Biochemist: The target is a blue (type 1) copper domain-containing protein from unclassified Gemmatimonadota, possibly just one domain of it.

Target sequence: MRTNQPLVNLAATAEVVIEGIRFWTDTVTISAGQAVKWVNRDNLEHTVTFDARNAARLSGSLPPKGELAIQFDQPGTYAYHCTPHPTMKGVVVVK

Starting antibody Fv, numbered sequentially along each chain: VH: QVQLQQPGAELVRPGASVKLSCKASGYTFTDYYINWFKQRPDQGLEWIGRILPQYDYAHYNQKFKDKAILTVDRSSSTAYMQLSSLTSEDSAVYYCTRAPHGFRGSYYLDYWGQGTSVTVSS VL: DVVMTQTPLSLPVSLGDQASISCRSSQTLDNGDGNTQLHWYLQKPGQSPKLLIYKVSNRFSGVPDRFSGSGSGTDFTLKISRVEAEDLGVYFCSQSTRPLITFGGGTKLEIK

Folding the sequences together gives this model.
């Protein structure tokens, strides 16, 4: 089940800021069961689009000034990019 | 050779505007951010903002949002910063400098222009 | 905002001395991935800043091995093992972990 809606009750959420067409930071490490929240500070739409096909359904979009939260239940390395800005890349490392 | 060329000095009057140039050479201009900094001896280096020429998108330190406008001309590989409503507080050396854009890229300022000394004189 | 505090503000040395410059950040610069965005720059008199050390300890191209960087969290150090005349100037640390890039106030390395 995809969990890219706001996560009211998650105790440990790492945050990634989107500003200037960049993920700050572009690498984040969490434990399985934790979430990452992206906060879009640009006046542009951005996406978190996972590169691997088996992670594609975790992907989500952020309107200007929007937020996106995704929970990661399985250990792994989750590379992603912004679809409209393909040079804008990041990775979530889940231990 | 990566170079960022800036004019050496600008003398301007209070209330006027000035447009500072930063001509890049020796690399693919659209692949790197251009950042702008203000340096005064008693306040150190302050980040004004950055522009990513590939997407023609600028964003700013909120302190400078109403002071500075960043633009690029991709055909001439030149970045510009316009400073408006100048006061004596704007007298400083202004640097352009580049930073990598890319995955696992460090965001360090690897090459700097020589700086433009702006003097706002009544 | 992440405030960067350098000590000392002035560091008088004799040529050949070892020099050490401290940089402290108001917030941790660790992000858990080993890519701590803490950098060192040298501004020689009459020149623009030039990159010396990136990501704590990596020497930029052309930087002599007498320069070394170390630290983690909020505490970082630049060391010069044997000061030469070309090393004189103002040293800055900077962080780019956050979108708002901030610099320390500088440390002037000068002859006694």
């Amino acid at each position: 089940m995809r969990t890219n809606q706001p996560l009211v009750n998650l105790a440990a959420t790492a945050e990634v800021v989107i500003e200037g067409i960049r993920f700050w930071t572009d690498t984040v490490t969490i434990s399985a069961g934790q979430a990452v929240k992206w906060v879009n500070r640009d006046n542009l739409e951005h996406t978190v689009t996972f590169d691997a096909r088996n992670a594609a359904r975790l992907s989500g979009s952020l309107p200007p000034k929007g937020e996106l939260a995704i929970q990661f239940d399985q250990p792994g390395t989750y590379a992603y990019h912004c679809t409209p800005h393909p040079t804008m890349k990041g990775v979530v490392v889940v231990k | 050779q990566v170079q960022l060329q800036q004019p050496g000095a600008e003398l301007v009057r209070p209330g006027a505007s000035v447009k500072l140039s930063c001509k890049a050479s020796g690399y693919t201009f659209t692949d790197y951010y251009i950042n702008w900094f203000k340096q005064r001896p008693d306040q150190g280096l302050e980040w004004i903002g950055r522009i990513l020429p590939q997407y023609d998108y600028a964003h700013y330190n909120q302190k400078f949002k109403d002071k500075a406008i960043l633009t690029v001309d991709r055909s001439s590989s030149t970045a510009y910063m316009q400073l408006s409503s100048l006061t004596s507080e704007d007298s400083a050396v202004y640097y352009c400098t580049r930073a990598p854009h890319g995955f696992r890229g460090s965001y360090y300022l690897d090459y700097w222009g020589q700086g433009t000394s702006v003097t706002v004189s009544s | 905002d992440v405030v960067m505090t350098q000590t000392p503000l002035s560091l008088p040395v004799s040529l050949g001395d070892q020099a050490s410059i401290s940089c402290r950040s108001s917030q941790t610069l660790d992000n858990g991935d080993g890519n701590t965005q803490l950098h060192w720059y040298l501004q020689k008199p009459g020149q623009s800043p030039k990159l010396l050390i990136y990501k704590v300890s990596n020497r930029f191209s052309g930087v002599p091995d007498r320069f070394s960087g170390s630290g983690s969290g909020t505490d970082f150090t630049l060391k010069i093992s044997r000061v030469e005349a070309e090393d004189l100037g103002v040293y800055f640390c900077s962080q780019s972990t956050r979108p708002l890039i901030t610099f320390g106030g500088g440390t002037k390395l000068e002859i006694k």

Structural biologist: Every structure and binding outcome here is a computer prediction, not a measurement.

Biochemist: With the starting antibody as the reference, are heavy Y107L, light D33Y and light P99A together deleterious to binding?

Structural biologist: Yes, they are predicted to be deleterious. In CDR-H3, Y107 lies against target R22 and W24, whereas the smaller leucine reaches only W24. Light Y33 settles against target T27 and light A99 keeps proline's partners, but heavy R50 loses target W24 and light N31 loses target T25. Thinner packing may be the cost.

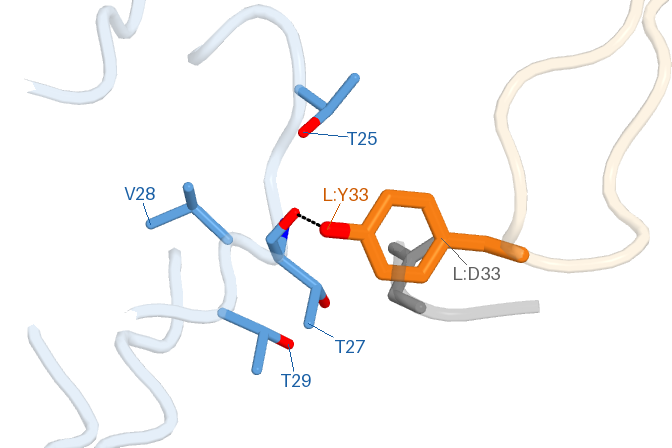
Light D33Y near target T25, T27 and T29, with the old side chain gray, the new one orange and target residues blue. Only one of the repeated predictions is pictured each time, with dashes for its possible hydrogen bonds; some don't hold up in repeat predictions, and the text doesn't count them.

Biochemist: Does a design with heavy Y55Q, heavy H59A and light R98Q outperform the reference?

Structural biologist: No, it is predicted to underperform badly, with no reliable placement on the target. In the reference's CDR-H2, Y55 touches target I21 and H85 and hydrogen-bonds to T87, while heavy H59 bonds to target E19. Light R98 only grazes target W24. The edits' separate effects are unknown.

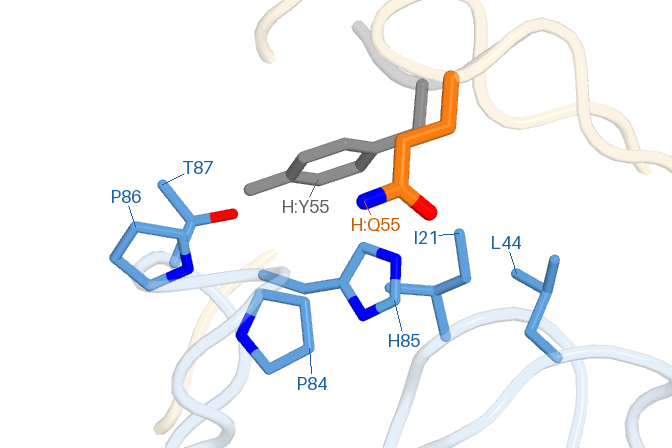
Heavy Y55Q, laid onto the earlier pose, near target I21, H85 and T87.

Biochemist: Is binding worse or better with heavy F103L, heavy G105S and light R98K?

Structural biologist: Better, by prediction, so this becomes the reference. In CDR-H3, leucine gives up phenylalanine's packing against target D26, K89, G90 and V91. Heavy S105, however, hydrogen-bonds to target D26 and T27, which glycine did not, while light K98 stays peripheral. A small hydroxyl plausibly suits this polar patch, though the three edits share the credit.

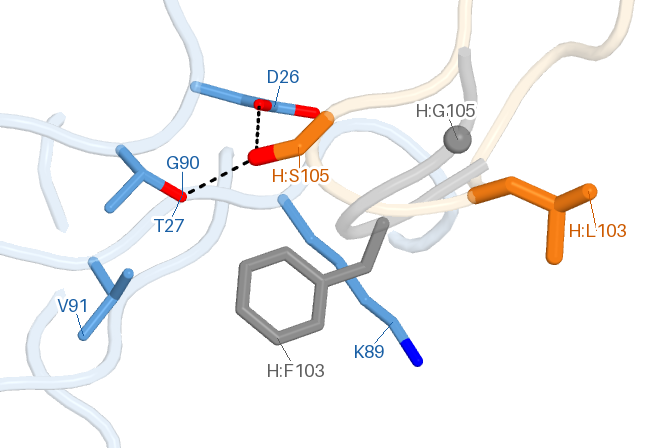
Heavy F103L and G105S near target D26, T27, K89 and V91.

Biochemist: If the reference acquires heavy Y57F, heavy R104K and light N31V, which way would binding move?

Structural biologist: Sharply downward, most likely. In CDR-H2, F57 still covers target G20, I21, D42 and L44, but without the hydroxyl it cannot bond to D42 or the N43 backbone. Heavy K104 trades contact with target V91 for a backbone bond to D26, and light V31 keeps target T25. I suspect the missing hydroxyl.

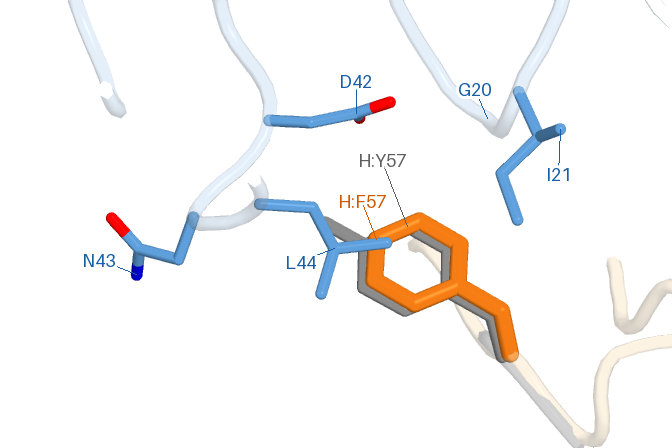
Heavy Y57F near target I21, D42, N43 and L44.

Biochemist: Your verdict on heavy H101W with light N35F: help, hindrance or neither?

Structural biologist: A major hindrance in the prediction. In CDR-H3, tryptophan bonds to the target's I21 backbone but loses histidine's bond to T87. Heavy Y55 also loses its T87 bond, and heavy Y33 its I21 bond, suggesting that the larger ring disturbs its neighbours. Light 35 has no lasting target contact either way.

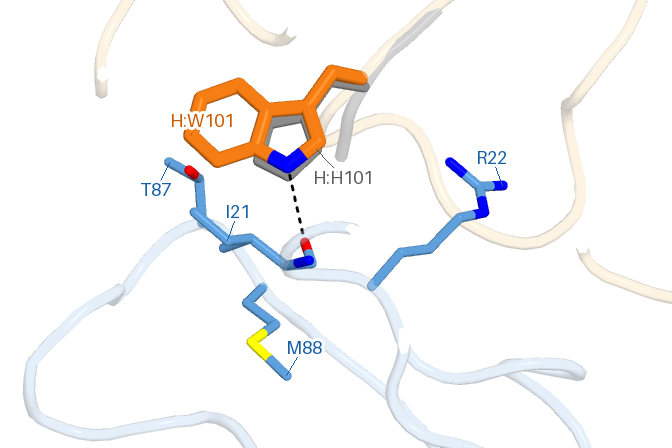
Heavy H101W near target I21, R22 and T87.

Biochemist: Are light D33Y and light P99F deleterious?

Structural biologist: Yes, severely so by prediction, and the complex has no dependable arrangement. In the reference, light D33 merely brushes target T27 and T29, while P99 in CDR-L3 rests against target E19 and W24. Two large rings may be hard to accommodate, but that is conjecture.

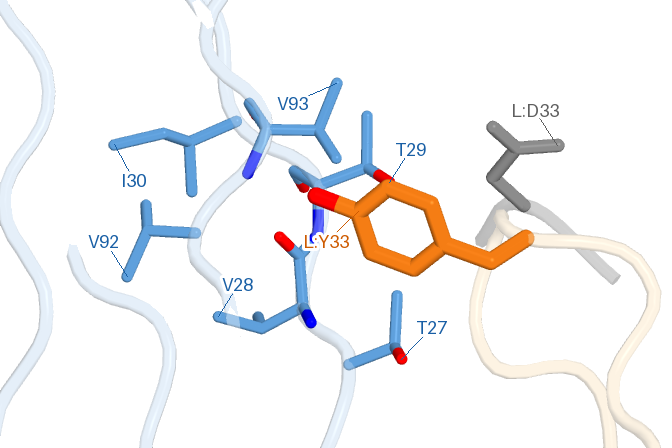
Light D33Y, laid onto the earlier pose, near target T27, T29 and V93.

Biochemist: Does heavy Y33F with heavy S105G and Y107I outperform the reference?

Structural biologist: No, it is expected to underperform. In CDR-H1, F33 exchanges tyrosine's bonds to the target's G20 and I21 backbone for packing against R22. Heavy I107 keeps target R22 and W24. Heavy G105 makes backbone bonds but lacks serine's side-chain bonds to target D26 and T27, and heavy H101 loses its bond to target T87. Those polar losses could explain it.

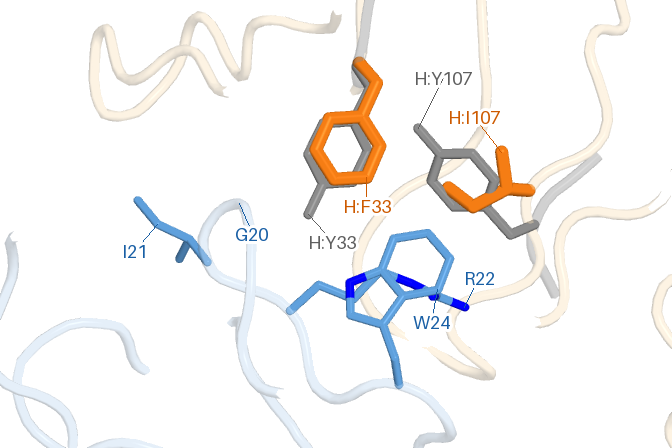
Heavy Y33F and Y107I near target G20, I21, R22 and W24.

Biochemist: Is binding worse or better with heavy R104L, light N31H and light Q37K?

Structural biologist: Much worse, as modelled, with no trustworthy binding position. In the reference, heavy R104 leans on target V91, light N31 touches target T25, and light Q37 has no stable contact. These modest interactions don't explain so large a drop.

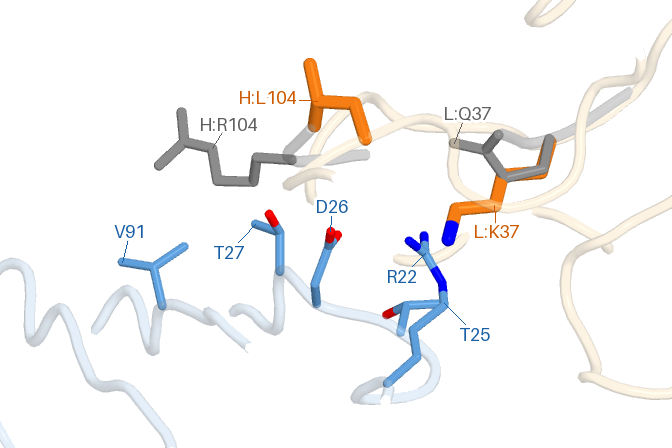
Heavy R104L and light Q37K, laid onto the earlier pose, with target T25, D26 and V91.

Biochemist: Where would heavy A99R and heavy R104F move binding?

Structural biologist: Far downward, most likely, and again the placement is uncertain. Heavy A99, at the base of CDR-H3, makes no persistent target contact, so a long, charged replacement might disturb the loop itself. Replacing heavy R104, beside target V91, could matter just as much.

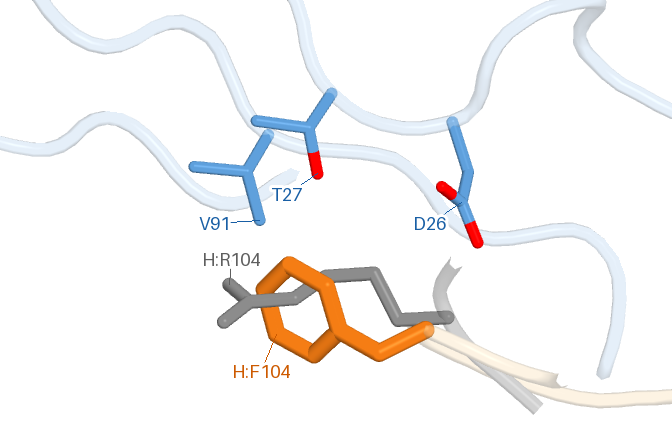
Heavy R104F near target D26, T27 and V91.

Biochemist: Are heavy Y55E and light D33P a help or a hindrance?

Structural biologist: A large predicted hindrance. Heavy E55 keeps target I21 but loses H85 and the T87 bond, and heavy H101 stops packing against target I21 and T87. Light P33 loses aspartate's faint contacts. Glutamate probably substitutes poorly for a ring that offers both a broad surface and a hydroxyl.

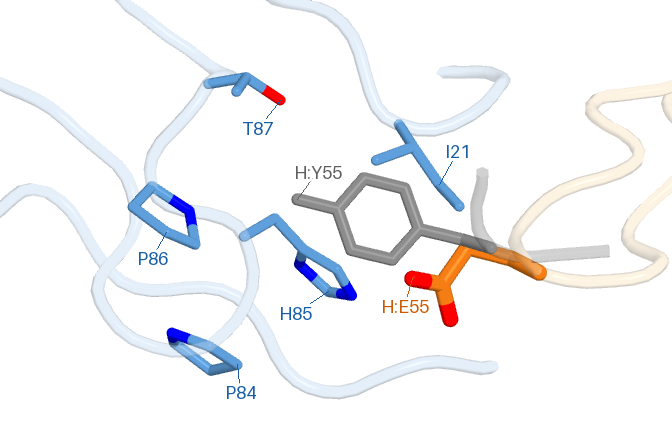
Heavy Y55E near target I21, H85 and T87.

Biochemist: Are heavy L103I and light P99R deleterious?

Structural biologist: Yes, the prediction is weaker binding. Heavy 103 remains marginal. Light R99 keeps target E19 and W24, adds V17 and R41, and forms a salt bridge with E19, but it also brings positive charge close to target R41. Repulsion, or losing proline's rigidity, may outweigh the extra contacts.

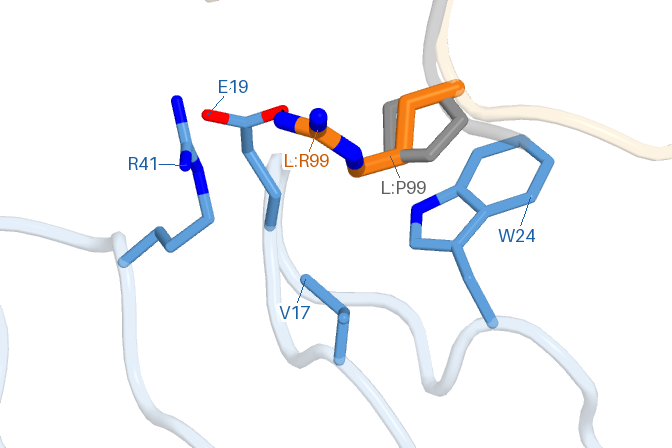
Light P99R near target V17, E19, W24 and R41.

Biochemist: Does heavy Y33F with heavy H59S outperform the reference?

Structural biologist: Yes, it is predicted to outperform, and it becomes the reference. Heavy F33 again swaps bonds to the target's G20 and I21 backbone for packing against R22. Heavy S59 gives up histidine's bond to target E19 and only skims E19 and G20. In this design heavy R50 forms a salt bridge with E19, so the smaller serine may leave room for a better partner. Neither edit is isolated, though.

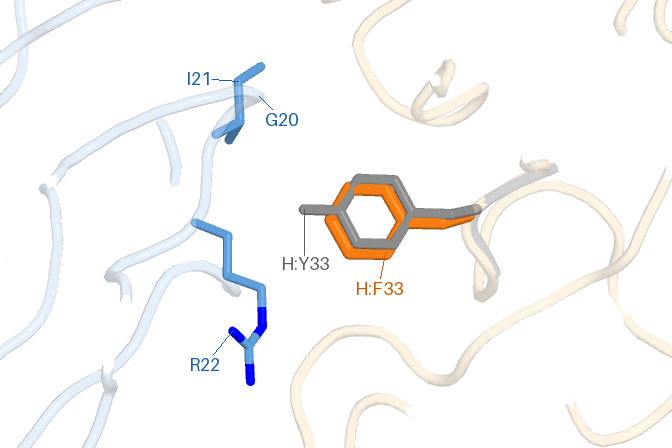
Heavy Y33F near target G20, I21 and R22.

Biochemist: Is binding worse or better with heavy R50F, R104V and S105R?

Structural biologist: Far worse, by prediction. In CDR-H2, F50 keeps target W24 but cannot form the E19 salt bridge. Heavy V104 exchanges target V91 for K89, and heavy R105 keeps only the backbone bond to target D26. Heavy Y55 also loses its bond to target T87. New contacts, including heavy S59 bonding to target E19, apparently fail to compensate.

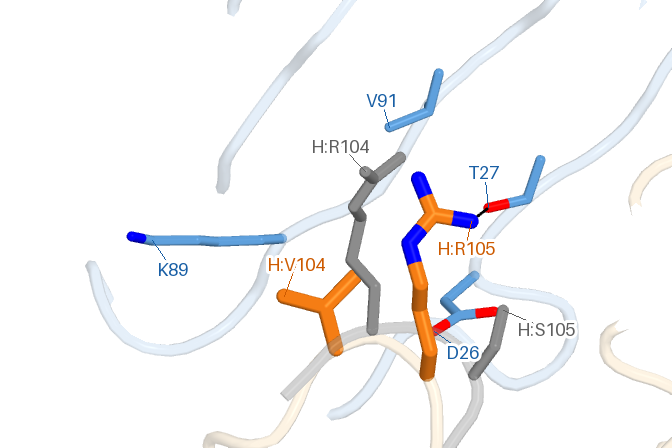
Heavy R104V and S105R near target D26, T27, K89 and V91.

Biochemist: If the reference acquires heavy Y57F, H101S and S106D, where would binding go?

Structural biologist: Downward, most likely. Heavy F57 again keeps its packing but loses the bonds to target D42 and N43. Heavy S101 seems too short to reach target T87, and heavy D106, like serine, hardly meets target R22. Two polar anchors vanish together, and either could be responsible.

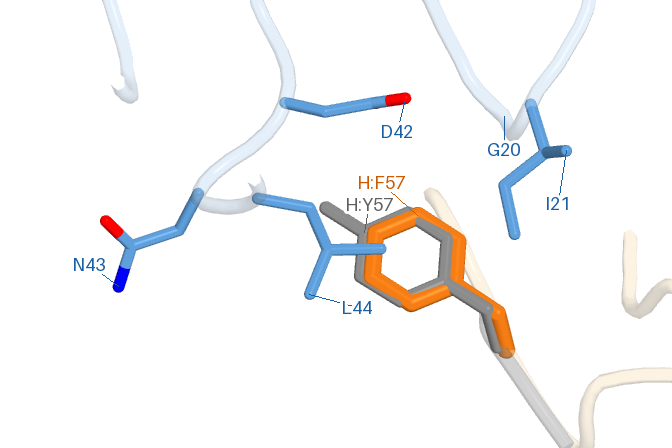
Heavy Y57F near target G20, D42, N43 and L44.

Biochemist: What is your verdict on heavy Y57L with light D33Y?

Structural biologist: A serious hindrance, as computed. Heavy L57 keeps target G20, I21 and L44 but loses D42 and N43. Light Y33 shifts from target T27 to V93. Heavy Q54 and Y55 lose their bonds to target T87, and heavy F33 leaves target R22. Like phenylalanine, leucine supplies a hydrophobic surface without the hydroxyl this site seems to favor.

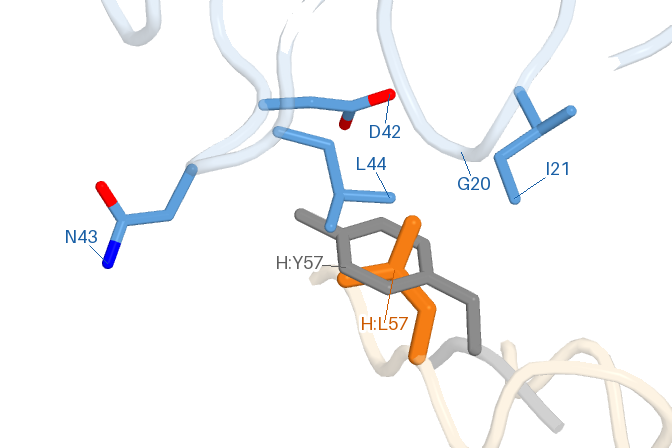
Heavy Y57L near target I21, D42, N43 and L44.

Biochemist: Are heavy S59H, heavy R104F and light N31D deleterious?

Structural biologist: Yes, strongly so in the prediction. Heavy H59 regains its bond to target E19. Heavy F104 keeps target D26 and trades V91 for K89 and G90, while heavy S105 loses its side-chain bond to D26. Light D31 loses asparagine's slight contacts. Removing a positive charge beside the acidic D26 may contribute.

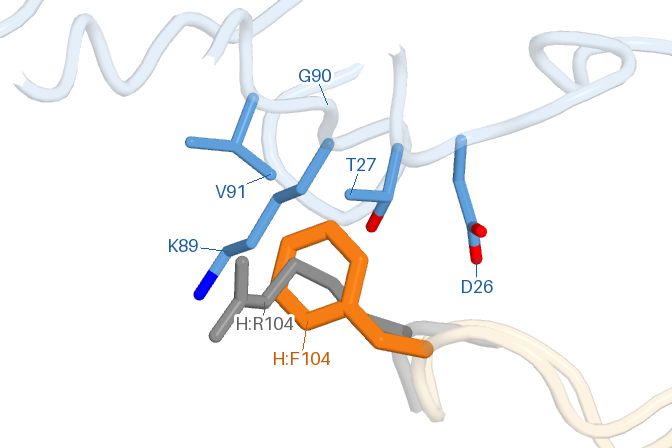
Heavy R104F near target D26, K89, G90 and V91.

Biochemist: Does heavy S59H with heavy S105Q and light N31T outperform the reference?

Structural biologist: No, it is predicted to fall far short. Heavy H59 again bonds to target E19, and light T31 rests against target T25. Heavy Q105 keeps the backbone bond to target D26 but loses serine's side-chain bonds to D26 and T27. Glutamine may be too long, although the returning histidine could also be costly.

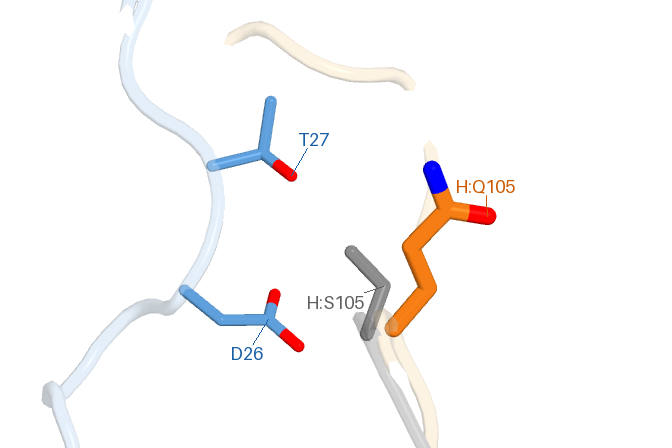
Heavy S105Q near target D26 and T27.

Biochemist: Is binding worse or better with heavy R50Y and light P99F?

Structural biologist: Much worse, as modelled. Heavy Y50 touches target G20 but loses both the E19 salt bridge and W24. Light F99 keeps proline's partners, while heavy S105 loses its side-chain bond to target D26. As with phenylalanine at heavy 50, a neutral ring seems a poor exchange for arginine beside an acid.

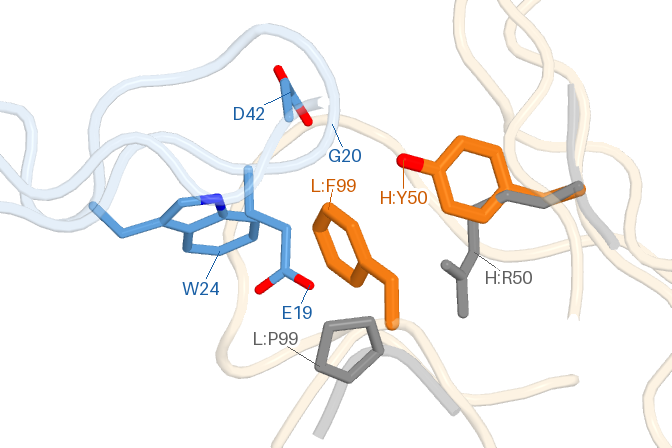
Light P99F and heavy R50Y near target E19, G20, W24 and D42, with the old binder laid onto the new pose.

Biochemist: Which design is best overall?

Structural biologist: The one carrying heavy Y33F, H59S, F103L and G105S with light R98K. It is predicted to bind far better than the starting antibody, with a confidently modelled interface.

Its sequence: VH: QVQLQQPGAELVRPGASVKLSCKASGYTFTDYFINWFKQRPDQGLEWIGRILPQYDYASYNQKFKDKAILTVDRSSSTAYMQLSSLTSEDSAVYYCTRAPHGLRSSYYLDYWGQGTSVTVSS VL: DVVMTQTPLSLPVSLGDQASISCRSSQTLDNGDGNTQLHWYLQKPGQSPKLLIYKVSNRFSGVPDRFSGSGSGTDFTLKISRVEAEDLGVYFCSQSTKPLITFGGGTKLEIK

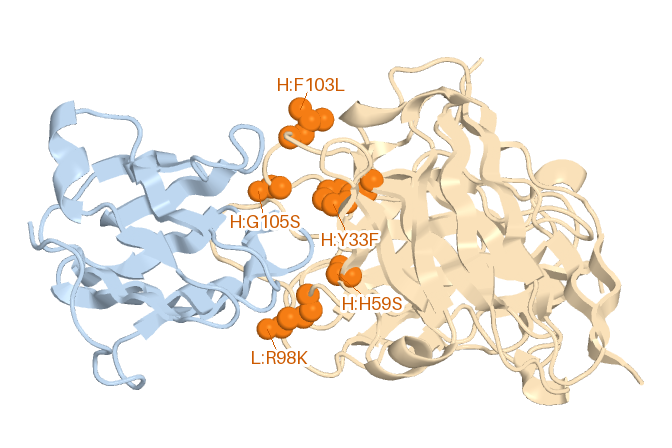
The whole final complex, with the target pale blue, the binder pale orange and side chains that differ from the start as orange spheres.

Biochemist: So what does this target want from a binder?

Structural biologist: The predictions favor a mostly heavy-chain interface that pairs aromatic packing with well-placed polar groups. Tyrosines at heavy 55 and 57 cover target I21 while bonding to T87, D42 and N43, and heavy Q54 and H101 also bond to T87. Target R22 and W24 take ring surfaces from heavy F33 and Y107 and light P99. The acidic sites favor arginine at heavy 50 for target E19, with a small serine at heavy 59, and arginine at heavy 104 plus serine at heavy 105 for target D26 and T27. A large ring at heavy 103 appears dispensable.

The predictions disfavor designs that remove the heavy 57 hydroxyl, replace heavy R50, Y55, H101, R104 or S105, shrink heavy Y107, or put bulky side chains at light 33 or 99. Extra contacts alone do not guarantee a predicted gain, and because every design combines edits, each single-position preference remains an inference.